An arginine on a helix, close to a short strand rich in hydrophobic side chains, marked the site on the target, a DUF3168 domain-containing protein from Alcaligenaceae. The binder was a nanobody, numbered sequentially along its chain. All structures were predicted, and every effect on binding was computed from them rather than measured.

Target sequence: MLLIDVRNWVVAALPADYLAMFSWVESSRPEDATSRYCIVQQTGGAGPVVETRYPRFRVVLLGKRNERSDAQKIMEDIDALLQTAMGDAVPCGAASIRAITEPVGPGFTTENRAWAQVDFEIII

Starting nanobody: QVQLQESGGGLVQPGGSLRLSCAASGRTISDAYVSWFRQAPGKEREFVAVAIFFVDKTFYADSVQGRFTVSRDDAKNTVYLQMNSLKPEDTAVYYCAILYNDEDEGRSYYWGQGTQVTVSS

Folding the sequences together gives this model.
Amino acid sequence: MLLIDVRNWVVAALPADYLAMFSWVESSRPEDATSRYCIVQQTGGAGPVVETRYPRFRVVLLGKRNERSDAQKIMEDIDALLQTAMGDAVPCGAASIRAITEPVGPGFTTENRAWAQVDFEIII
Amino acid sequence: QVQLQESGGGLVQPGGSLRLSCAASGRTISDAYVSWFRQAPGKEREFVAVAIFFVDKTFYADSVQGRFTVSRDDAKNTVYLQMNSLKPEDTAVYYCAILYNDEDEGRSYYWGQGTQVTVSS
């Protein structure tokens, strides 16, 4: 449930170019070559303090296969996502969300997809 | 287990309108990406539109922006592509495709059989 609420918050903040996923496995399907992805994963977080919880999430953006030039868009979009966390919109059921890293990237997968990532912490 | 049934294609004059339907069974579309593609004879399949229903976002190819609209009827578990101001260049077989993204199953793509749209004077 919380993971889905975070995915929805991320997808709402990104251009519609990205397909959201909870894990990444490369495929040979032609449609995956020209698609971009956002990967949303829970990464743990600090343990609860009294009744308050601080779960952490990683968001990874992936560019098109064999298109290293996509790195520019990926870096622009990950920065825009980070800036959305400074605004008022929060995941459903969250009291707040904040980025806990600056963007990491660009990197490249073995299939030459550009990638970048940011980690977030949510208070619930 | 998820099945898609497209309908609503046909022959129409330039400037006319059609509404395509994509009825899904087996699973609700409310947590899905729903895309429309088209393929003209001798050409590669072309993206038309995508709707991200769980965040109420849509995206259209430049060639159809402002003329085509995606909508849904949750009670019928059906997605629509309203096509207005049709041009001969819109002649193609139109396909709906649905993507579910499950925590445990990863990506699940489902495709319809296609419906023919012909725009000619």

Each candidate carried mutations in the nanobody and was compared with the baseline, the best design up to that point. Arg107Lys altered a CDR3 residue that packed against target Met21, Trp24 and Tyr37, hydrogen-bonded to Tyr37 and the Val25 backbone, and formed a salt bridge with Asp32, close to the like-charged Arg29. The score was essentially unchanged, and the baseline stood. Lysine kept the salt bridge, the Tyr37 bond and the Met21 contact, suggesting that arginine's wider reach added little.

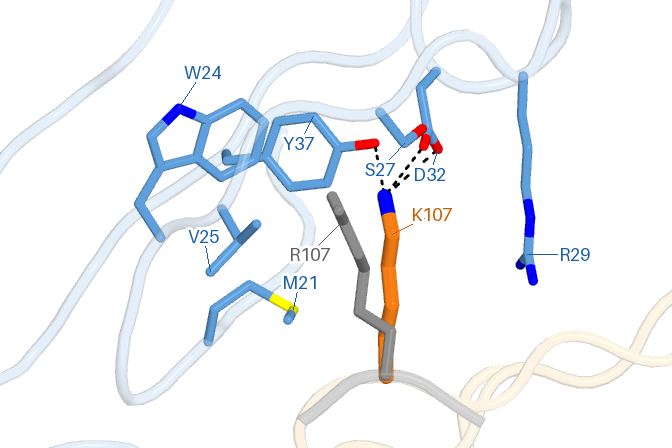
Arg107Lys near target Met21, Arg29, Asp32 and Tyr37, with the old side chain gray, the new one orange and target residues blue. In every panel, a dashed line is a polar contact in that particular model; the text follows the consensus of the predictions, so the two can differ.

Tyr33Trp enlarged a CDR1 residue that lay against target Leu19 and Ala20 and hydrogen-bonded to the Ala20 backbone. It was disfavored by the calculation. No reliable complex was predicted, possibly because the indole was too bulky beside this strand.

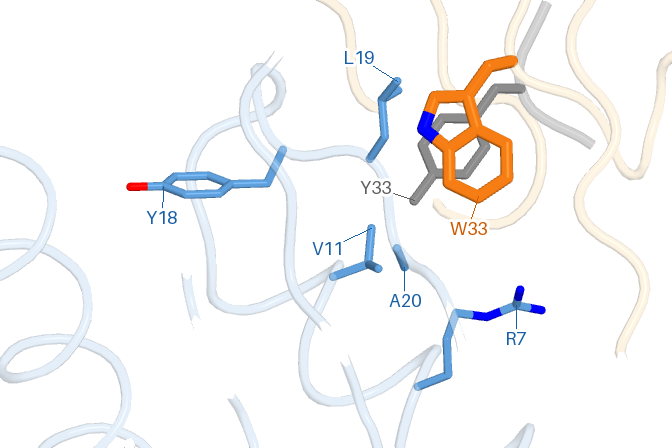
Tyr33Trp beside target Tyr18, Leu19 and Ala20.

Phe54Thr removed a CDR2 ring resting on target Arg7 and Val11. The candidate was inferior by the score, and its placement was uncertain. A small polar side chain probably could not cover this stretch of helix.

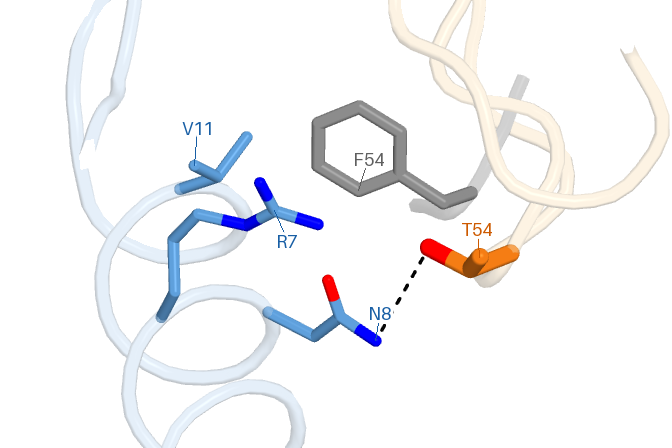
Phe54Thr beside target Arg7, Asn8 and Val11.

Leu99Val + Arg107Asp shortened a CDR3 residue touching target Leu19 and reversed the charge of the arginine paired with target Asp32. The modelled interface improved greatly, and this became the baseline. Val99 still touched Leu19, while Asp107 packed on Met21 and Phe22 and hydrogen-bonded to the backbone of Phe22 and Ser23. Nanobody Asn101 also gained a bond to target Arg7, which lost its salt bridge with nanobody Asp31. A short carboxylate may suit the loop's backbone amides, although neither mutation was tested alone.

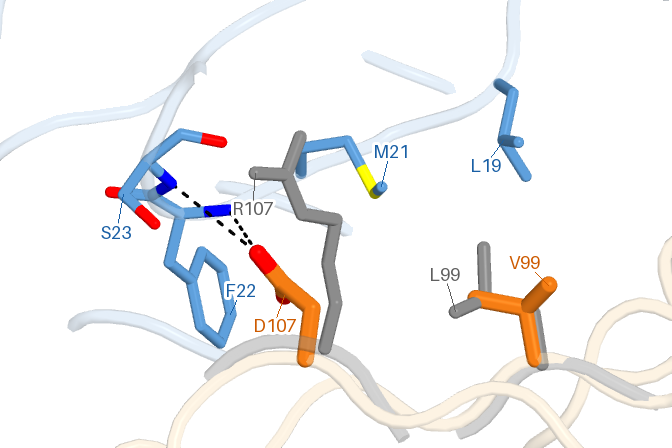
Leu99Val + Arg107Asp near target Leu19, Met21, Phe22 and Ser23, with the old binder laid onto the new pose.

Phe59Leu replaced a CDR2 ring lying on target Ala16 and Asp17. It was computed to be favorable and was carried forward. Leucine touched the same residues, so the contacts did not explain the gain.

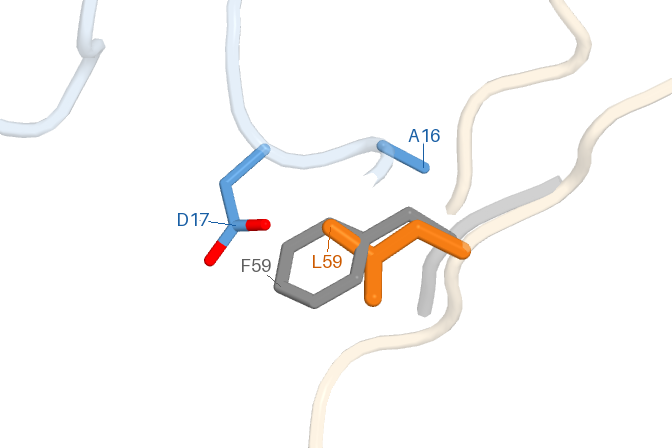
Phe59Leu beside target Ala16 and Asp17.

Tyr33Gln changed the tyrosine on target Leu19 and Ala20, which by then bonded to the backbone of both Tyr18 and Ala20. The calculation was indifferent, and tyrosine was retained. Glutamine preserved the packing and the Ala20 bond but not the Tyr18 bond, implying that the ring was dispensable.

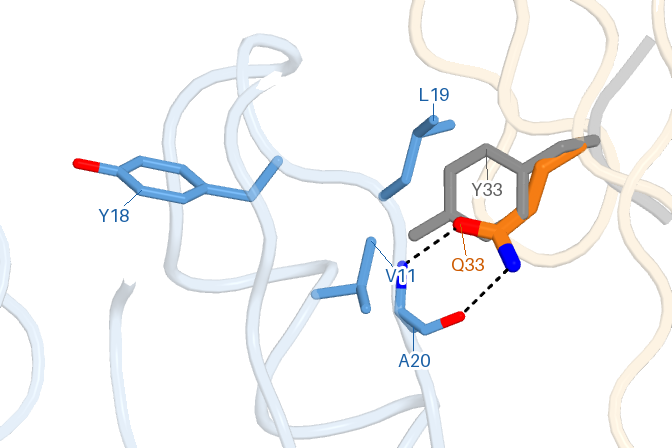
Tyr33Gln beside target Tyr18, Leu19 and Ala20.

Ile52Tyr put a ring in place of a CDR2 residue contacting target Val11 and Ala16. It was strongly disfavored. Tyr52 kept the Val11 contact and bonded to the Tyr18 backbone, while nanobody Tyr33 lost its own bond there. The two tyrosines may have competed for the same space.

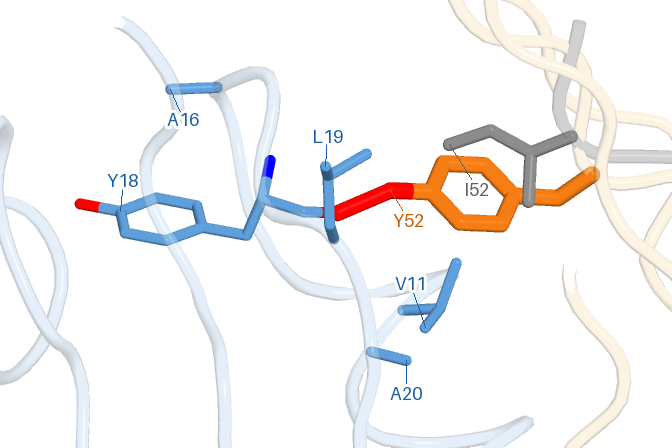
Ile52Tyr near target Val11, Ala16 and Tyr18.

Val55Leu + Tyr109Asp altered a CDR2 valine against target Asn8, Val11 and Ala12, and a CDR3 tyrosine that covered target Leu19, Met21 and Arg29 and hydrogen-bonded to Arg29. The pair was expected to reduce affinity sharply. No dependable pose emerged, and either crowding at the helix or loss of the ring could have been responsible.

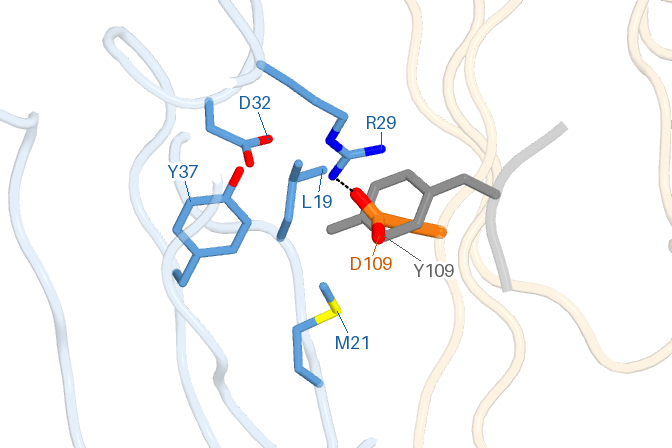
Tyr109Asp near target Leu19, Met21 and Arg29.

Ile52Met + Glu103Asn changed the isoleucine on target Val11 and Ala16, together with a CDR3 glutamate that packed on target Met1, Leu3 and Ile4 and bonded to the backbone of Leu3 and Ile4. The candidate was far inferior by the score and could not be placed with confidence. Asparagine may have been too short to reach that backbone, though the methionine could also have contributed.

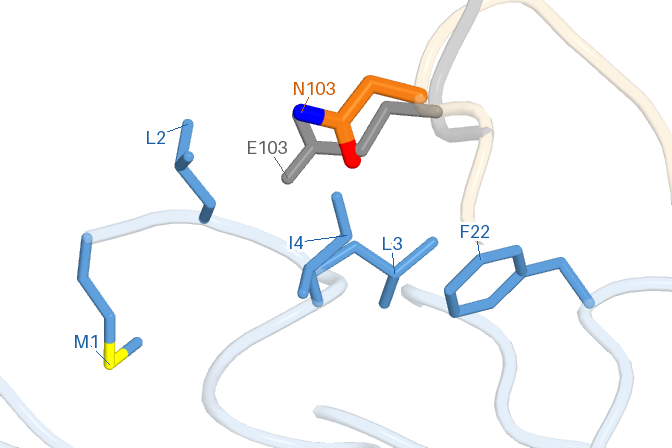
Glu103Asn near target Met1, Leu3 and Ile4.

Val55Met lengthened the side chain facing target Asn8, Val11 and Ala12. The modelled interface deteriorated markedly. Methionine kept the same partners, leaving the cause unclear, but a compact residue may fit better so close to the helix.

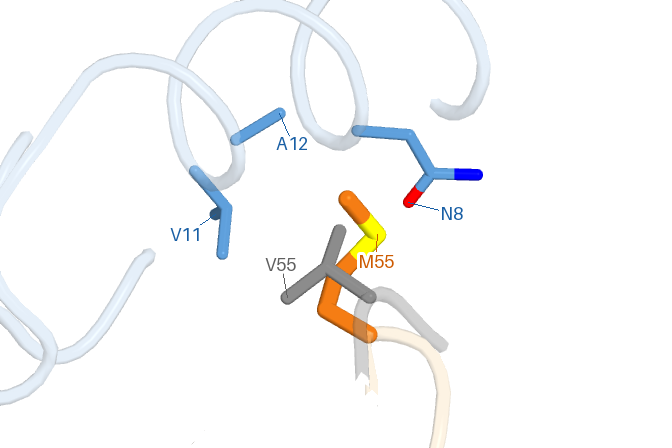
Val55Met beside target Asn8, Val11 and Ala12.

Leu59Phe + Glu103Ile restored the ring at target Ala16 and Asp17 and replaced the glutamate bonded to the backbone of target Leu3 and Ile4. This was computed to be unfavorable. Phe59 touched only Ala16, and Ile103 packed on Met1, Leu3, Ile4 and Phe22 without hydrogen bonds. Since phenylalanine had already scored below leucine, the isoleucine's share was uncertain.

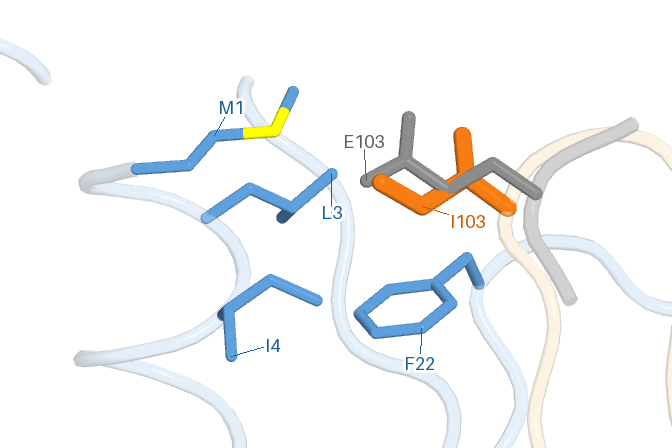
Glu103Ile near target Met1, Leu3, Ile4 and Phe22, with the old binder laid onto the new pose.

Tyr109Asn exchanged the ring over target Leu19, Met21 and Arg29 for a small amide. It was expected to reduce affinity substantially. Asn109 only grazed Arg29, and nanobody Asp107 lost its backbone bonds to target Phe22 and Ser23. The ring probably both covered hydrophobic surface and steadied CDR3.

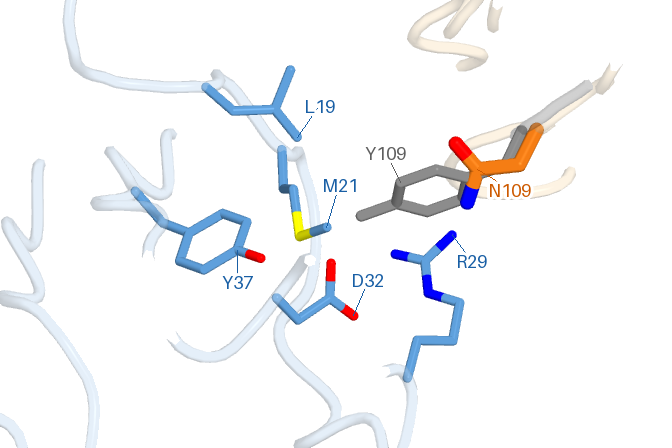
Tyr109Asn near target Leu19, Met21 and Arg29.

Tyr33Asn + Tyr109Leu replaced the tyrosine along target Tyr18, Leu19 and Ala20 and the one over Leu19, Met21 and Arg29. The calculation strongly disfavored the pair and gave no trustworthy pose. Both replacements may have lacked reach, but their effects could not be separated.

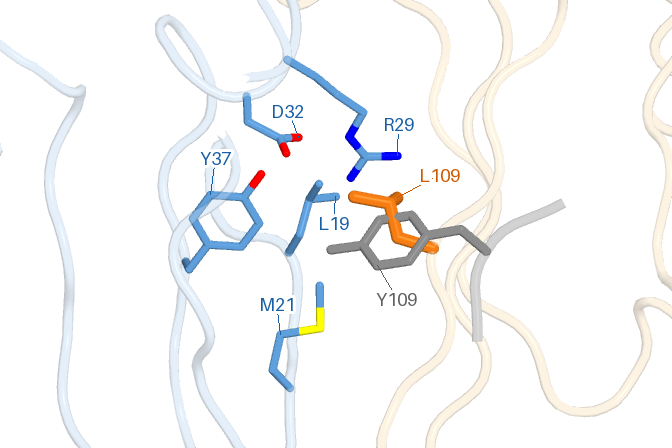
Tyr109Leu near target Leu19, Met21 and Arg29.

Tyr33Gln + Ile52Tyr changed both the tyrosine bonded to the backbone of target Tyr18 and Ala20 and the isoleucine on Val11 and Ala16. The candidate was superior by the score and became the baseline. Gln33 held the Ala20 bond, while Tyr52 bonded to the Tyr18 backbone and packed on Val11 and Tyr18. Singly, these mutations had been neutral and strongly unfavorable, respectively, so the slimmer glutamine probably made room for the new ring.

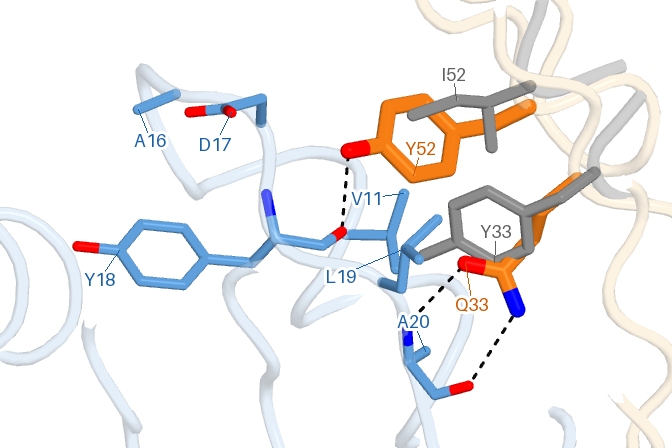
Tyr33Gln + Ile52Tyr near target Val11, Tyr18, Leu19 and Ala20.

Val99Thr + Glu103Tyr altered the valine on target Leu19 and Met21 and the glutamate that packed on Met1, Leu3 and Ile4, now bonding to the backbone of Met1 and Ile4. The modelled interface deteriorated. Thr99 touched only Met21, and Tyr103 only Met1. Lost packing and lost backbone bonds were both plausible causes.

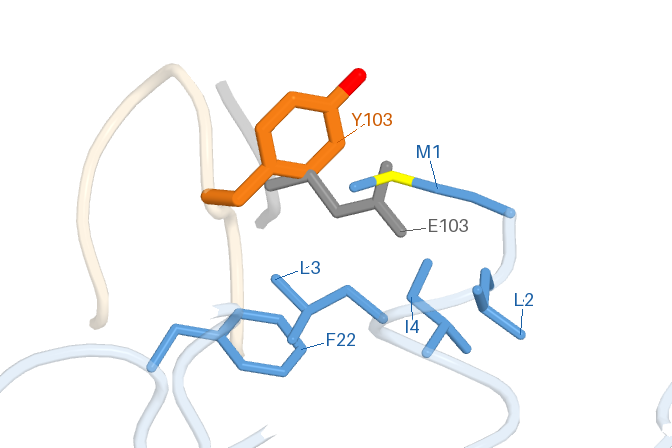
Glu103Tyr near target Met1, Leu3 and Ile4.

Gln33Leu + Phe54Leu replaced the amide bonded to the target Ala20 backbone and the ring on Arg7, Asn8 and Val11. The pair was computed to be highly unfavorable, with no credible pose. Leucine offers neither a side-chain hydrogen bond nor a flat aromatic face, and either loss may have mattered.

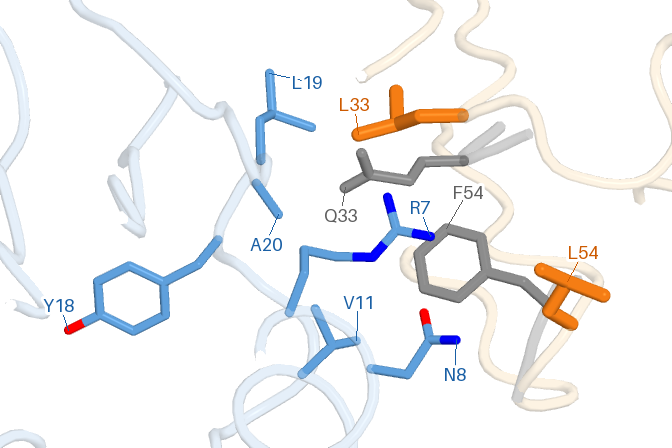
Gln33Leu + Phe54Leu near target Arg7, Val11, Leu19 and Ala20.

Asp107Tyr changed the aspartate that packed on target Met21 and Phe22 and bonded to the backbone of Phe22 and Ser23. It was far inferior by the score. Tyr107 contacted Met21, Ser23 and Val25 and bonded to the Val25 backbone instead, while nanobody Asn101 lost its bond to target Arg7. Like arginine and lysine, tyrosine seemed unable to engage the loop as a short carboxylate did.

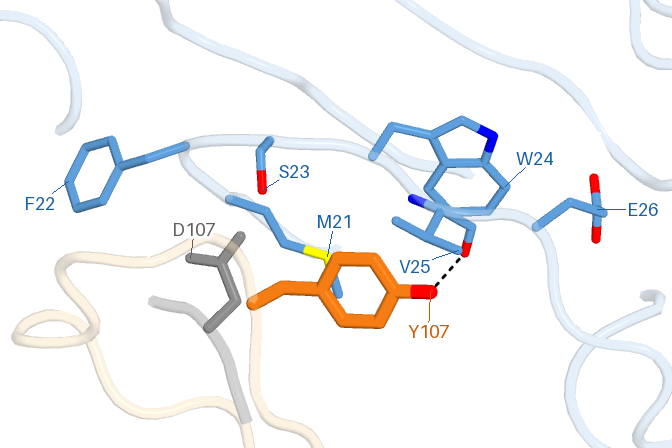
Asp107Tyr near target Met21, Phe22, Ser23 and Val25.

The best design overall carried Tyr33Gln + Ile52Tyr + Phe59Leu + Leu99Val + Arg107Asp. It was far superior to the start by the score, and its interface was predicted with confidence.

Final nanobody: QVQLQESGGGLVQPGGSLRLSCAASGRTISDAQVSWFRQAPGKEREFVAVAYFFVDKTLYADSVQGRFTVSRDDAKNTVYLQMNSLKPEDTAVYYCAIVYNDEDEGDSYYWGQGTQVTVSS

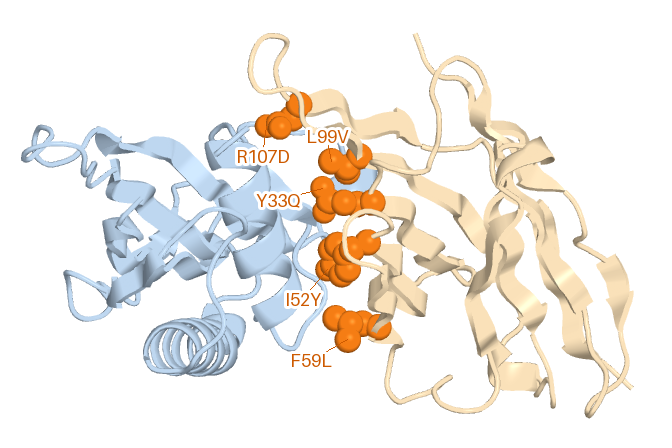
The final complex, with the target pale blue, the binder pale orange and side chains that differ from the start as orange spheres.

The predictions favored a binder that hydrogen-bonded to the target's exposed backbone and covered the hydrophobic side chains beside it. In CDR3, this meant a short acidic residue at 107 for the target's Phe22–Ser23 loop, glutamate at 103 for its N-terminus, and tyrosine at 109 with valine at 99 over its Leu19 and Met21. The evidence for positions 99 and 103 came only from paired mutations. Against the target helix bearing Arg7 and Val11, the calculation preferred an aromatic ring at 54 and a compact valine at 55, while leucine at 59 suited target Ala16. Positions 33 and 52 did best as a pair, with glutamine bonding to the backbone of target Ala20 and tyrosine to that of Tyr18.

The predictions argued against tryptophan at 33, tyrosines at both 33 and 52, a longer side chain at 55, a bulky residue at 107, and removal of the ring at 54 or 109.